# Side-chain swaps in a minibinder against a MoaC/MOSC-domain protein

Target, a molybdenum cofactor biosynthesis MoaC/MOSC-domain-containing protein from the Terrabacteria group: MPGQVAAVSRNEVYSFSKPNRDSITLLAGLGVEGDVHAGETIRHQFRMTYEPDLPNLRQVHLMHEELFDELALKGFKVSAGQLGENITTRGVDLLGLPTGALLHLGEQAMLEVTGLRNPCSKINDFRKGLLGEVFAMNPLSGEFIFKCGVMAVVRRGGTVRPDDSIRVEPPPLPHRPLERV

Starting minibinder, 67 residues: MPLLERRYPDDRFEERYYVFYDDDGTPLGLFALRSRNGRTIDEERVEVLPDAESIEEAEEYIERLRQ

Backbone model:
């Protein structure tokens, strides 16, 4: 069964949280039309010092709604858009997708998933203690866990609305797990 | 740089330190682990986050923790 878009969000001003909208428009190669981060690579000074030629792999941020249910069980009330995502999904295992998976959204839009969102210190400013729920080390395996969603590039533009279908098209084999971008 | 890793081998175990940064260079946390024969035997997340803005500053912080 295909997944669905649960919410879409954008903000024309700089803010950690993004308000929900009735629709968003994806622009190929750029991101979300009317979002303050559209068409810009946020080239953080620290990262530019060490990795100056990185391509813009962070045009659209997606998070799965089921994470918010998990957080609610731990006492953290988080709703769509509040952690800065543009697209909130349900019924898609976002964090388990292989790198390069294509997401077909509604009739026209298509995203290519590029990696995991790097955690942001502002998550704790938004809600004290929340960062540790989305960024942790598994004490048994020593592996680090990143639950702040996935980043994607827009391969084909289009309008995306709540309840639009999401169809996952996996990349060619072999598959690689997502890493932070 | 989103991750700094430093390893300090010892006859009994290896100490490893990880400092994670967000995209603005703000430290997110420091993890200190001890391992023996490739298996982790201790773990600690340090709640005090450094204001390190460079690799050298992060290394100085780790050195102070080891003292």
């Amino acid at each position: 069964m295909p997944g669905q878009v649960a919410a879409v969000s954008r903000n024309e001003v700089y803010s950690f949280s993004k308000p929900n909208r009735d629709s968003i428009t994806l622009l190929a190669g750029l991101g979300v039309e009317g979002d303050v981060h559209a068409g810009e690579t946020i080239r953080h000074q620290f990262r530019m010092t060490y990795e100056p030629d990185l391509p813009n792999l962070r045009q659209v941020h997606l998070m799965h709604e089921e994470l918010f249910d998990e957080l609610a069980l731990k006492g953290f009330k988080v709703s769509a858009g509040q952690l800065g995502e543009n697209i909130t999904t349900r019924g898609v295992d976002l964090l388990g997708l292989p790198t390069g998976a294509l997401l077909h959204l509604g009739e026209q839009a298509m995203l290519e998933v590029t990696g995991l969102r790097n955690p942001c210190s502002k998550i704790n400013d938004f809600r004290k203690g929340l960062l540790g729920e989305v960024f942790a080390m598994n004490p048994l395996s020593g592996e680090f866990i990143f639950k702040c969603g996935v980043m994607a590039v827009v391969r084909r533009g289009g309008t995306v609305r709540p309840d639009d279908s999401i169809r996952v098209e996996p990349p060619p084999l072999p598959h690689r797990p997502l890493e932070r971008v | 740089m989103p991750l700094l890793e430093r390893r300090y081998p010892d006859d009994r175990f290896e100490e490893r330190y990880y400092v994670f940064y967000d995209d603005d260079g703000t430290p997110l946390g420091l993890f200190a682990l001890r391992s023996r024969n490739g298996r982790t035997i201790d773990e600690e997340r340090v709640e005090v986050l450094p204001d390190a803005e460079s690799i050298e500053e992060a290394e100085e912080y780790i050195e102070r923790l080891r003292q």

The target site combines a hydrophobic strand surface (Phe135, Met137, Phe144, Phe146) with a more polar region around Asn118, Ser121 and Arg58. The starting binder lays strand residues over the first and a loop bearing its Asp22 and Asp23 against the second. All structures and effects come from computational prediction, without experimental confirmation.

Each mutant is made from the current lead, initially the starting binder, and compared with it. Swapped residues always belong to the binder.

## Met1 to Phe, Tyr18 to Asn, Asp22 to Glu

This mutant is predicted to bind less tightly than the current lead. It cannot be placed reliably, so its contacts are unknown. In the lead, Met1 touches target Phe46 and Tyr50, Tyr18 rests on target Phe144, and Asp22 hydrogen-bonds to target Ser121. Asn removes a ring and Glu may overreach a short polar link, but their effects cannot be separated.

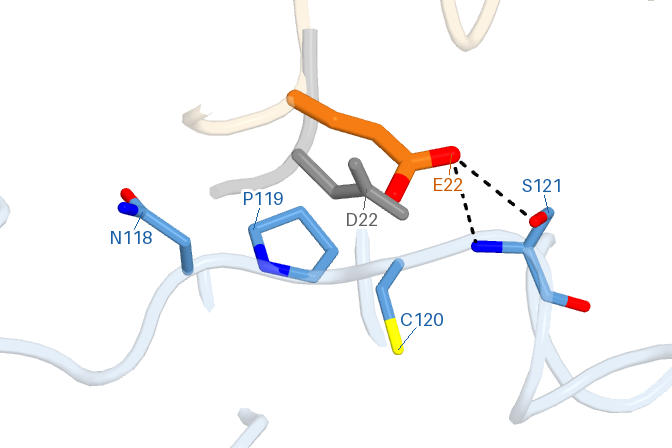
Asp22 to Glu near target Asn118, Pro119, Cys120 and Ser121, with the old side chain gray, the new one orange and target residues blue. In every panel, a dashed line is a polar contact in that particular model; the text counts only contacts that most of the models share.

## Met1 to Phe, Tyr18 to Lys, Glu53 to Asp

With these swaps, the binder is expected to grip more loosely. Its placement is again uncertain. Glu53 has no lasting target contact, while Lys18 replaces the ring beside target Phe144 with a charged chain. Both mutants so far lose that ring, but both also carry Phe1, so either change could be responsible.

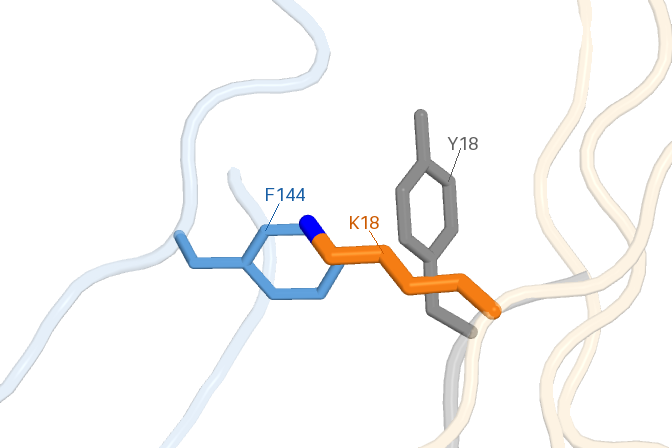
Tyr18 to Lys beside target Phe144, with the mutant overlaid on the earlier design's pose.

## Leu28 to Ile, Glu53 to Ile

The pair makes predicted binding stronger, and the mutant becomes the lead. On the third strand, Ile28 keeps the contacts of Leu with target Pro119, Ser121, Leu131 and Phe135 but leaves Cys120. Loop residue 53 stays off the target, and binder Glu43 loses touch with target Pro139. The β-branched Ile28 may suit the strand better, although neither swap is tested alone.

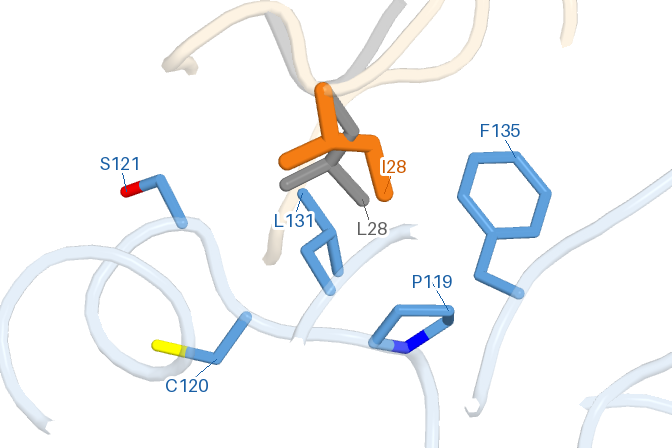
Leu28 to Ile among target Pro119, Cys120, Ser121, Leu131 and Phe135.

## Glu43 to Ala

Computed affinity after this swap stands above that of the lead, so Ala43 is kept. Both side chains lie against target Met137 from the fourth strand. Binder Asp23 and Arg45 lose packing with target Arg47 and Phe135, respectively. The gain plausibly comes from removing a charge beside a nonpolar surface.

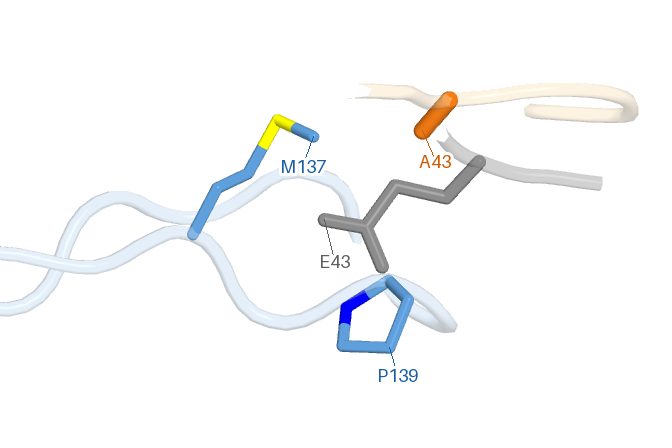
Glu43 to Ala beside target Met137 and Pro139.

## Thr40 to Ile

With Ile40, the target is predicted to be held more tightly, and the swap is carried forward. Thr only grazes target Leu140, Ser141 and Gly142, whereas Ile settles against Ser141, and binder Ala43 now reaches target Pro139. The larger nonpolar group probably seats the fourth strand better against this loop.

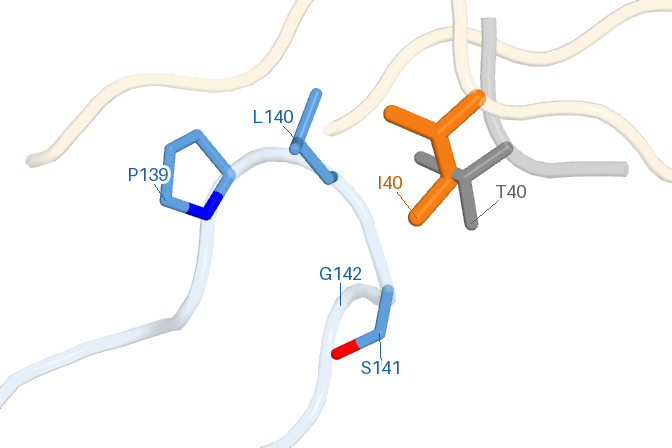
Thr40 to Ile along target Pro139, Leu140, Ser141 and Gly142.

## Pro2 to Ala, Asp24 to Glu, Phe31 to Trp

In the model, this mutant binds less tightly than the lead. Ala2 loses a faint contact with target Arg180. Glu24 turns a glancing contact with target Lys122 into a salt bridge, and Trp31 adds Ala136 to its target partners Phe135, Met137 and Phe144. Binder Met1 also gains packing.

However, binder Phe20 leaves target Arg180, and binder Tyr21 loses its backbone hydrogen bond to target Asn118. The added bulk may displace the second strand at a cost the new contacts do not repay.

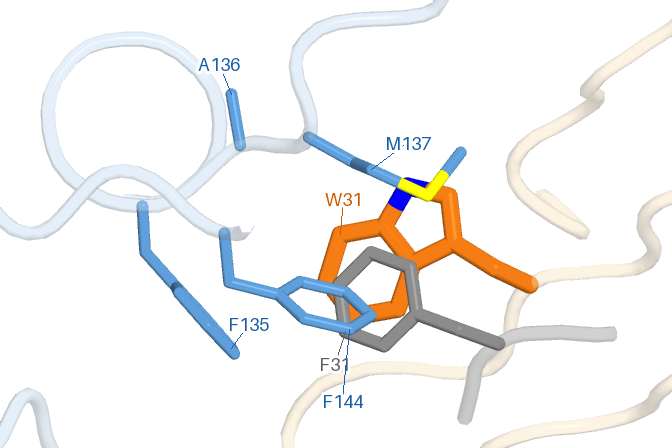
Phe31 to Trp against target Phe135, Ala136, Met137 and Phe144.

## Tyr21 to Leu, Leu33 to Trp, Ile55 to Phe

Once these swaps are made, the modelled grip is far looser. Leu21 no longer forms the backbone hydrogen bond to target Asn118. Trp33 spreads from target Met137 onto Gly142 and Phe144, while binder Ile40 comes off target Ser141, which suggests crowding. Helix residue 55 stays off the target but could disturb the fold. No single cause is isolated.

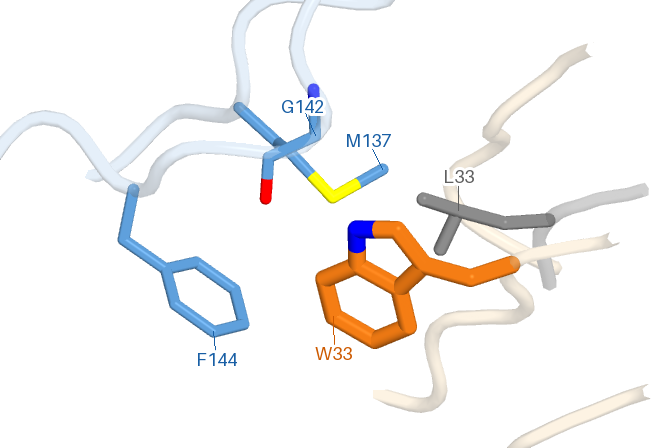
Leu33 to Trp near target Met137, Gly142 and Phe144.

## Phe20 to Val, Asp23 to Ser

These swaps make predicted binding much weaker. Val20 still meets target Phe135, Phe144 and Phe146 but falls short of Arg180. Ser23 keeps the hydrogen bond to target Asn118 and loses the salt bridge to Arg58. Binder Asp22 and Thr26 also lose packing, while a few contacts form elsewhere. Poorer filling of the aromatic patch and the missing charge are both plausible costs.

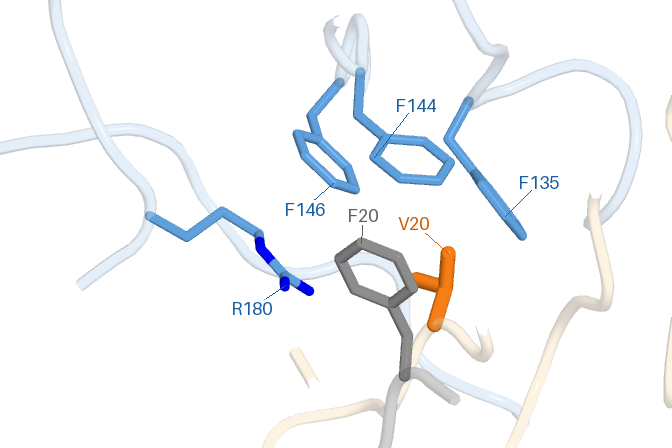
Phe20 to Val among target Phe135, Phe144, Phe146 and Arg180.

## Ser35 to Arg

Expected affinity after this swap falls far below that of the lead. Neither side chain makes sustained contact with the target from this third-strand position, so the contacts leave the drop unexplained.

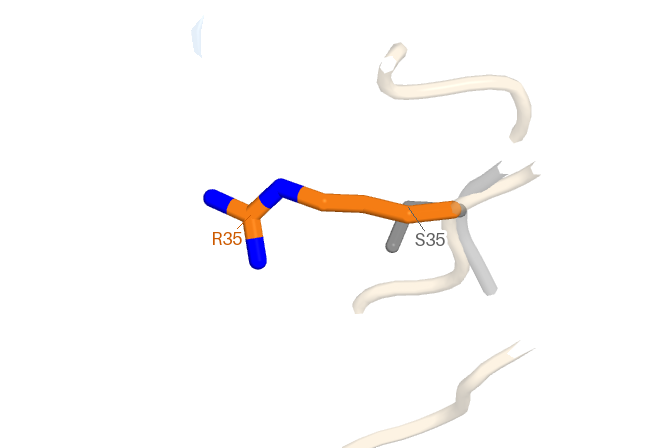
Ser35 to Arg, with no target residue near enough to draw.

## Ala43 to Pro

Should Pro43 be adopted, the target is predicted to be held more weakly. Both residues touch target Pro139. Proline lacks an amide hydrogen and restricts the backbone, so the cost probably arises within the binder's fourth strand.

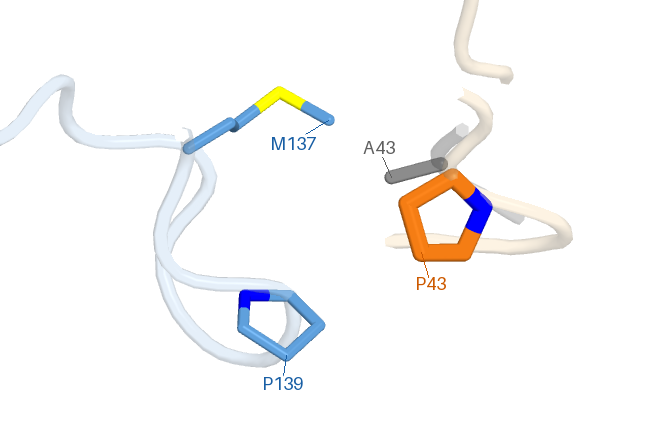
Ala43 to Pro beside target Met137 and Pro139.

## Leu3 to Arg

The Arg3 mutant is predicted to bind far less tightly than the lead. Leu3, in the N-terminal loop, only brushes target Arg180, and the mutant has no dependable docked position. Repulsion between the two arginines is a possible cause.

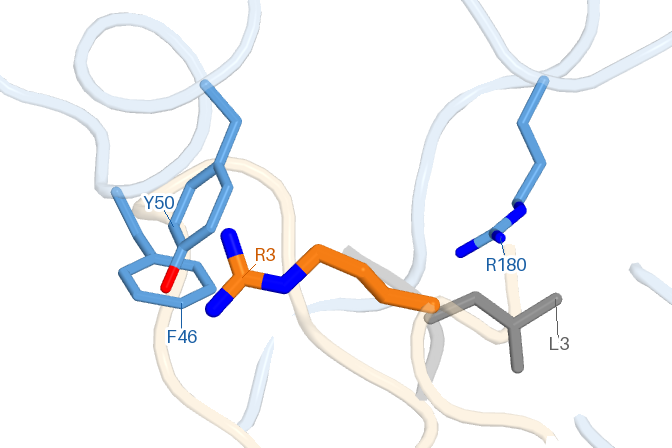
Leu3 to Arg near target Phe46, Tyr50 and Arg180, with the mutant overlaid on the earlier design's pose.

## Tyr18 to Phe, Tyr21 to Trp, Glu56 to Ala

With these swaps, the binder is expected to grip more tightly, and all three enter the lead. Phe18 keeps a ring on target Phe144. Trp21 preserves the backbone hydrogen bond to target Asn118 and adds packing on Phe46, while binder Asp23 gains a salt bridge to target Arg117. Helix residue 56 remains off the target. Broader aromatic contact may help, but the credit cannot be divided.

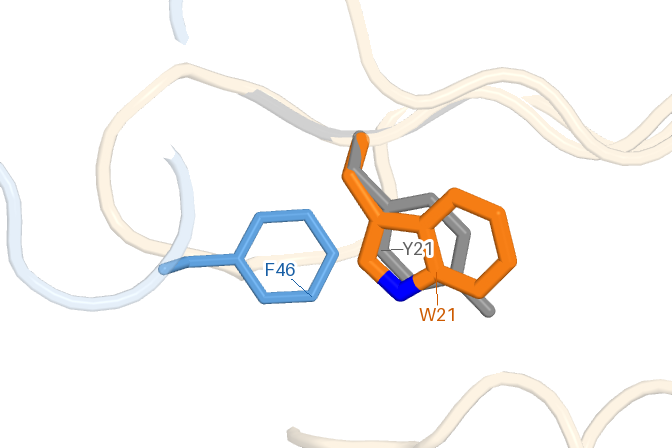
Tyr21 to Trp beside target Phe46.

## Asp10 to Ser, Pro27 to Leu, Ser35 to Arg

Together these make computed binding stronger, and the mutant becomes the lead. Loop residues 10 and 27 have no regular target partners before or after. Arg35 just skims target Ser141, and binder Asp23 loses its bridge to target Arg117. The contacts do not explain the gain. Arg35 alone gave a large predicted loss in an earlier lead, so either its effect depends on context or the other swaps outweigh it.

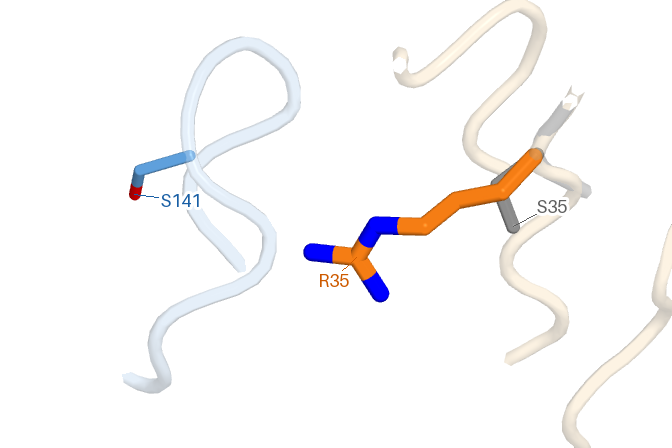
Ser35 to Arg near target Ser141.

## Phe20 to Ile, Phe31 to Thr

Predicted affinity after these swaps stands far below that of the lead. No trustworthy complex emerges. In the lead, both rings lie on target Phe135 and Phe144, with Phe20 also reaching target Phe146 and Arg180, and Phe31 reaching target Ala136 and Met137. The smaller side chains probably leave this hydrophobic surface underfilled.

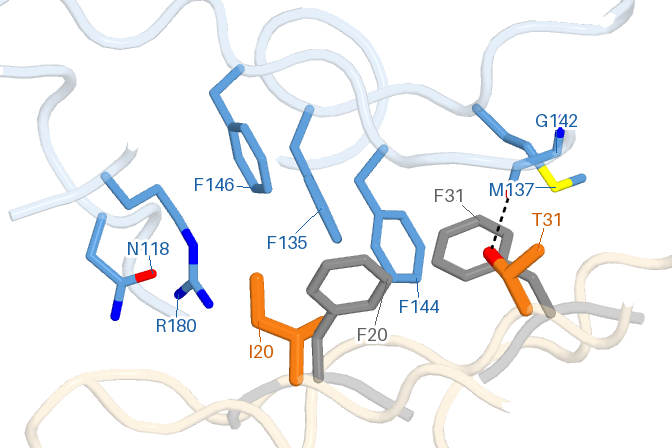
Phe20 to Ile and Phe31 to Thr near target Asn118, Phe135, Met137, Gly142, Phe144, Phe146 and Arg180.

## Asp22 to Glu, Asp24 to Thr, Arg45 to Pro

With these swaps, the modelled hold on the target is much weaker. The binding position is unresolved. In the lead, Asp22 hydrogen-bonds to target Ser121, Asp24 pairs with target Lys122, and Arg45 hydrogen-bonds to the backbone of target Phe135. Glu changes the reach, Thr removes the charge, and Pro removes hydrogen-bond donors while likely distorting the strand. Any of these could contribute.

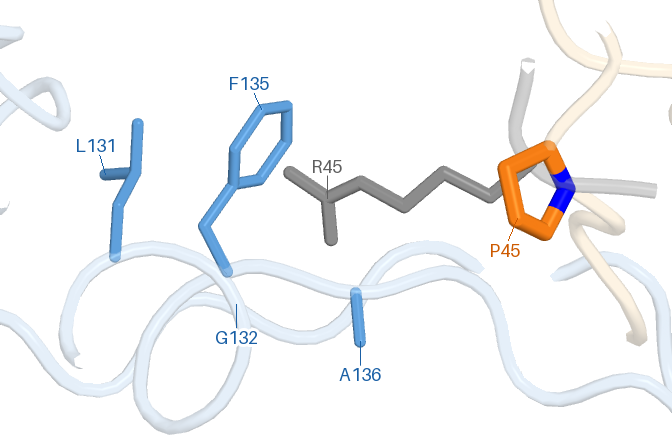
Arg45 to Pro near target Leu131, Gly132, Phe135 and Ala136, with the mutant overlaid on the earlier design's pose.

## Ala32 to Val, Ile53 to Arg, Arg64 to Lys

This mutant is predicted to bind about as well as the lead, which is retained. Residue 32 makes only marginal contact with target Met137 in either form, and residues 53 and 64 stay off the target. Binder Leu33 loses its packing on Met137 with little apparent cost.

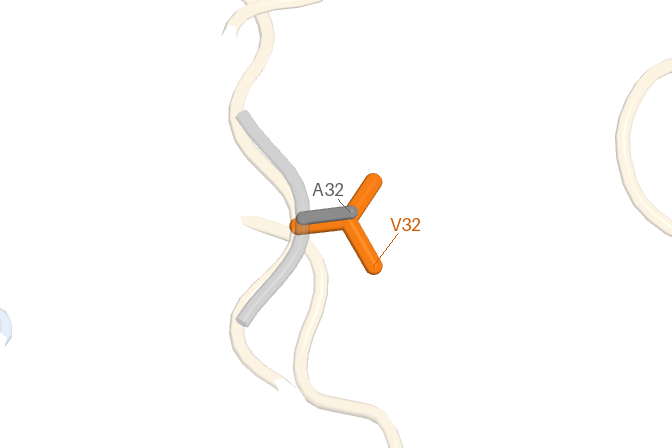
Ala32 to Val, with no target residue near enough to draw.

## The final design and what the target wants

The best design carries Ser10, Phe18, Trp21, Leu27, Ile28, Arg35, Ile40, Ala43, Ile53 and Ala56. It is predicted to bind far more tightly than the starting binder, through a confidently modelled interface, although the contact between its Trp21 and target Phe46 does not persist.

Final sequence: MPLLERRYPSDRFEERYFVFWDDDGTLIGLFALRRRNGRIIDAERVEVLPDAISIAEAEEYIERLRQ

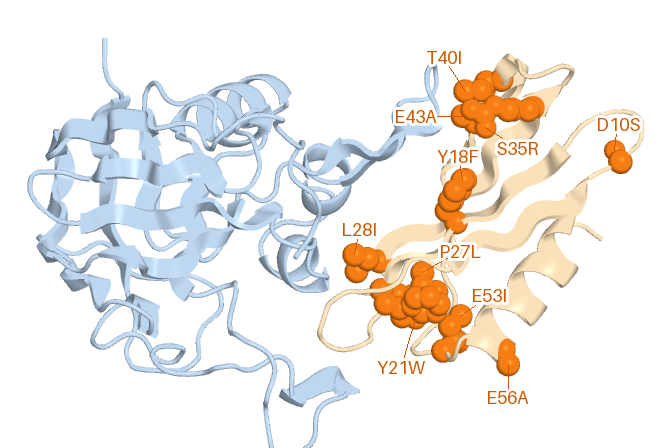
The final complex, with the target pale blue, the binder pale orange and side chains that differ from the start as orange spheres.

The predictions favor aromatic rings at binder positions 18, 20 and 31 over the target surface formed by Phe135, Met137, Phe144 and Phe146, flanked by aliphatic side chains at 28 and 33. Against the target's Pro139 to Ser141 loop, they favor binder Ile40 and a small, uncharged Ala43, the two gains shown by single swaps.

On the polar side, the preferred designs keep binder Asp22 for target Ser121, Asp23 for target Arg58 and Asn118, and Asp24 for target Lys122. They also keep an aromatic residue 21 whose backbone bonds to target Asn118, and Arg45 bonded to the backbone of target Phe135.

The predictions disfavor Pro at binder position 43 and Arg at position 3. Less certainly, because these come from combined swaps, they argue against smaller side chains at 20 and 31, Trp at 31 or 33, Glu at 22 and Pro at 45. Added contacts appear to be a poor trade when existing hydrogen bonds are lost with them.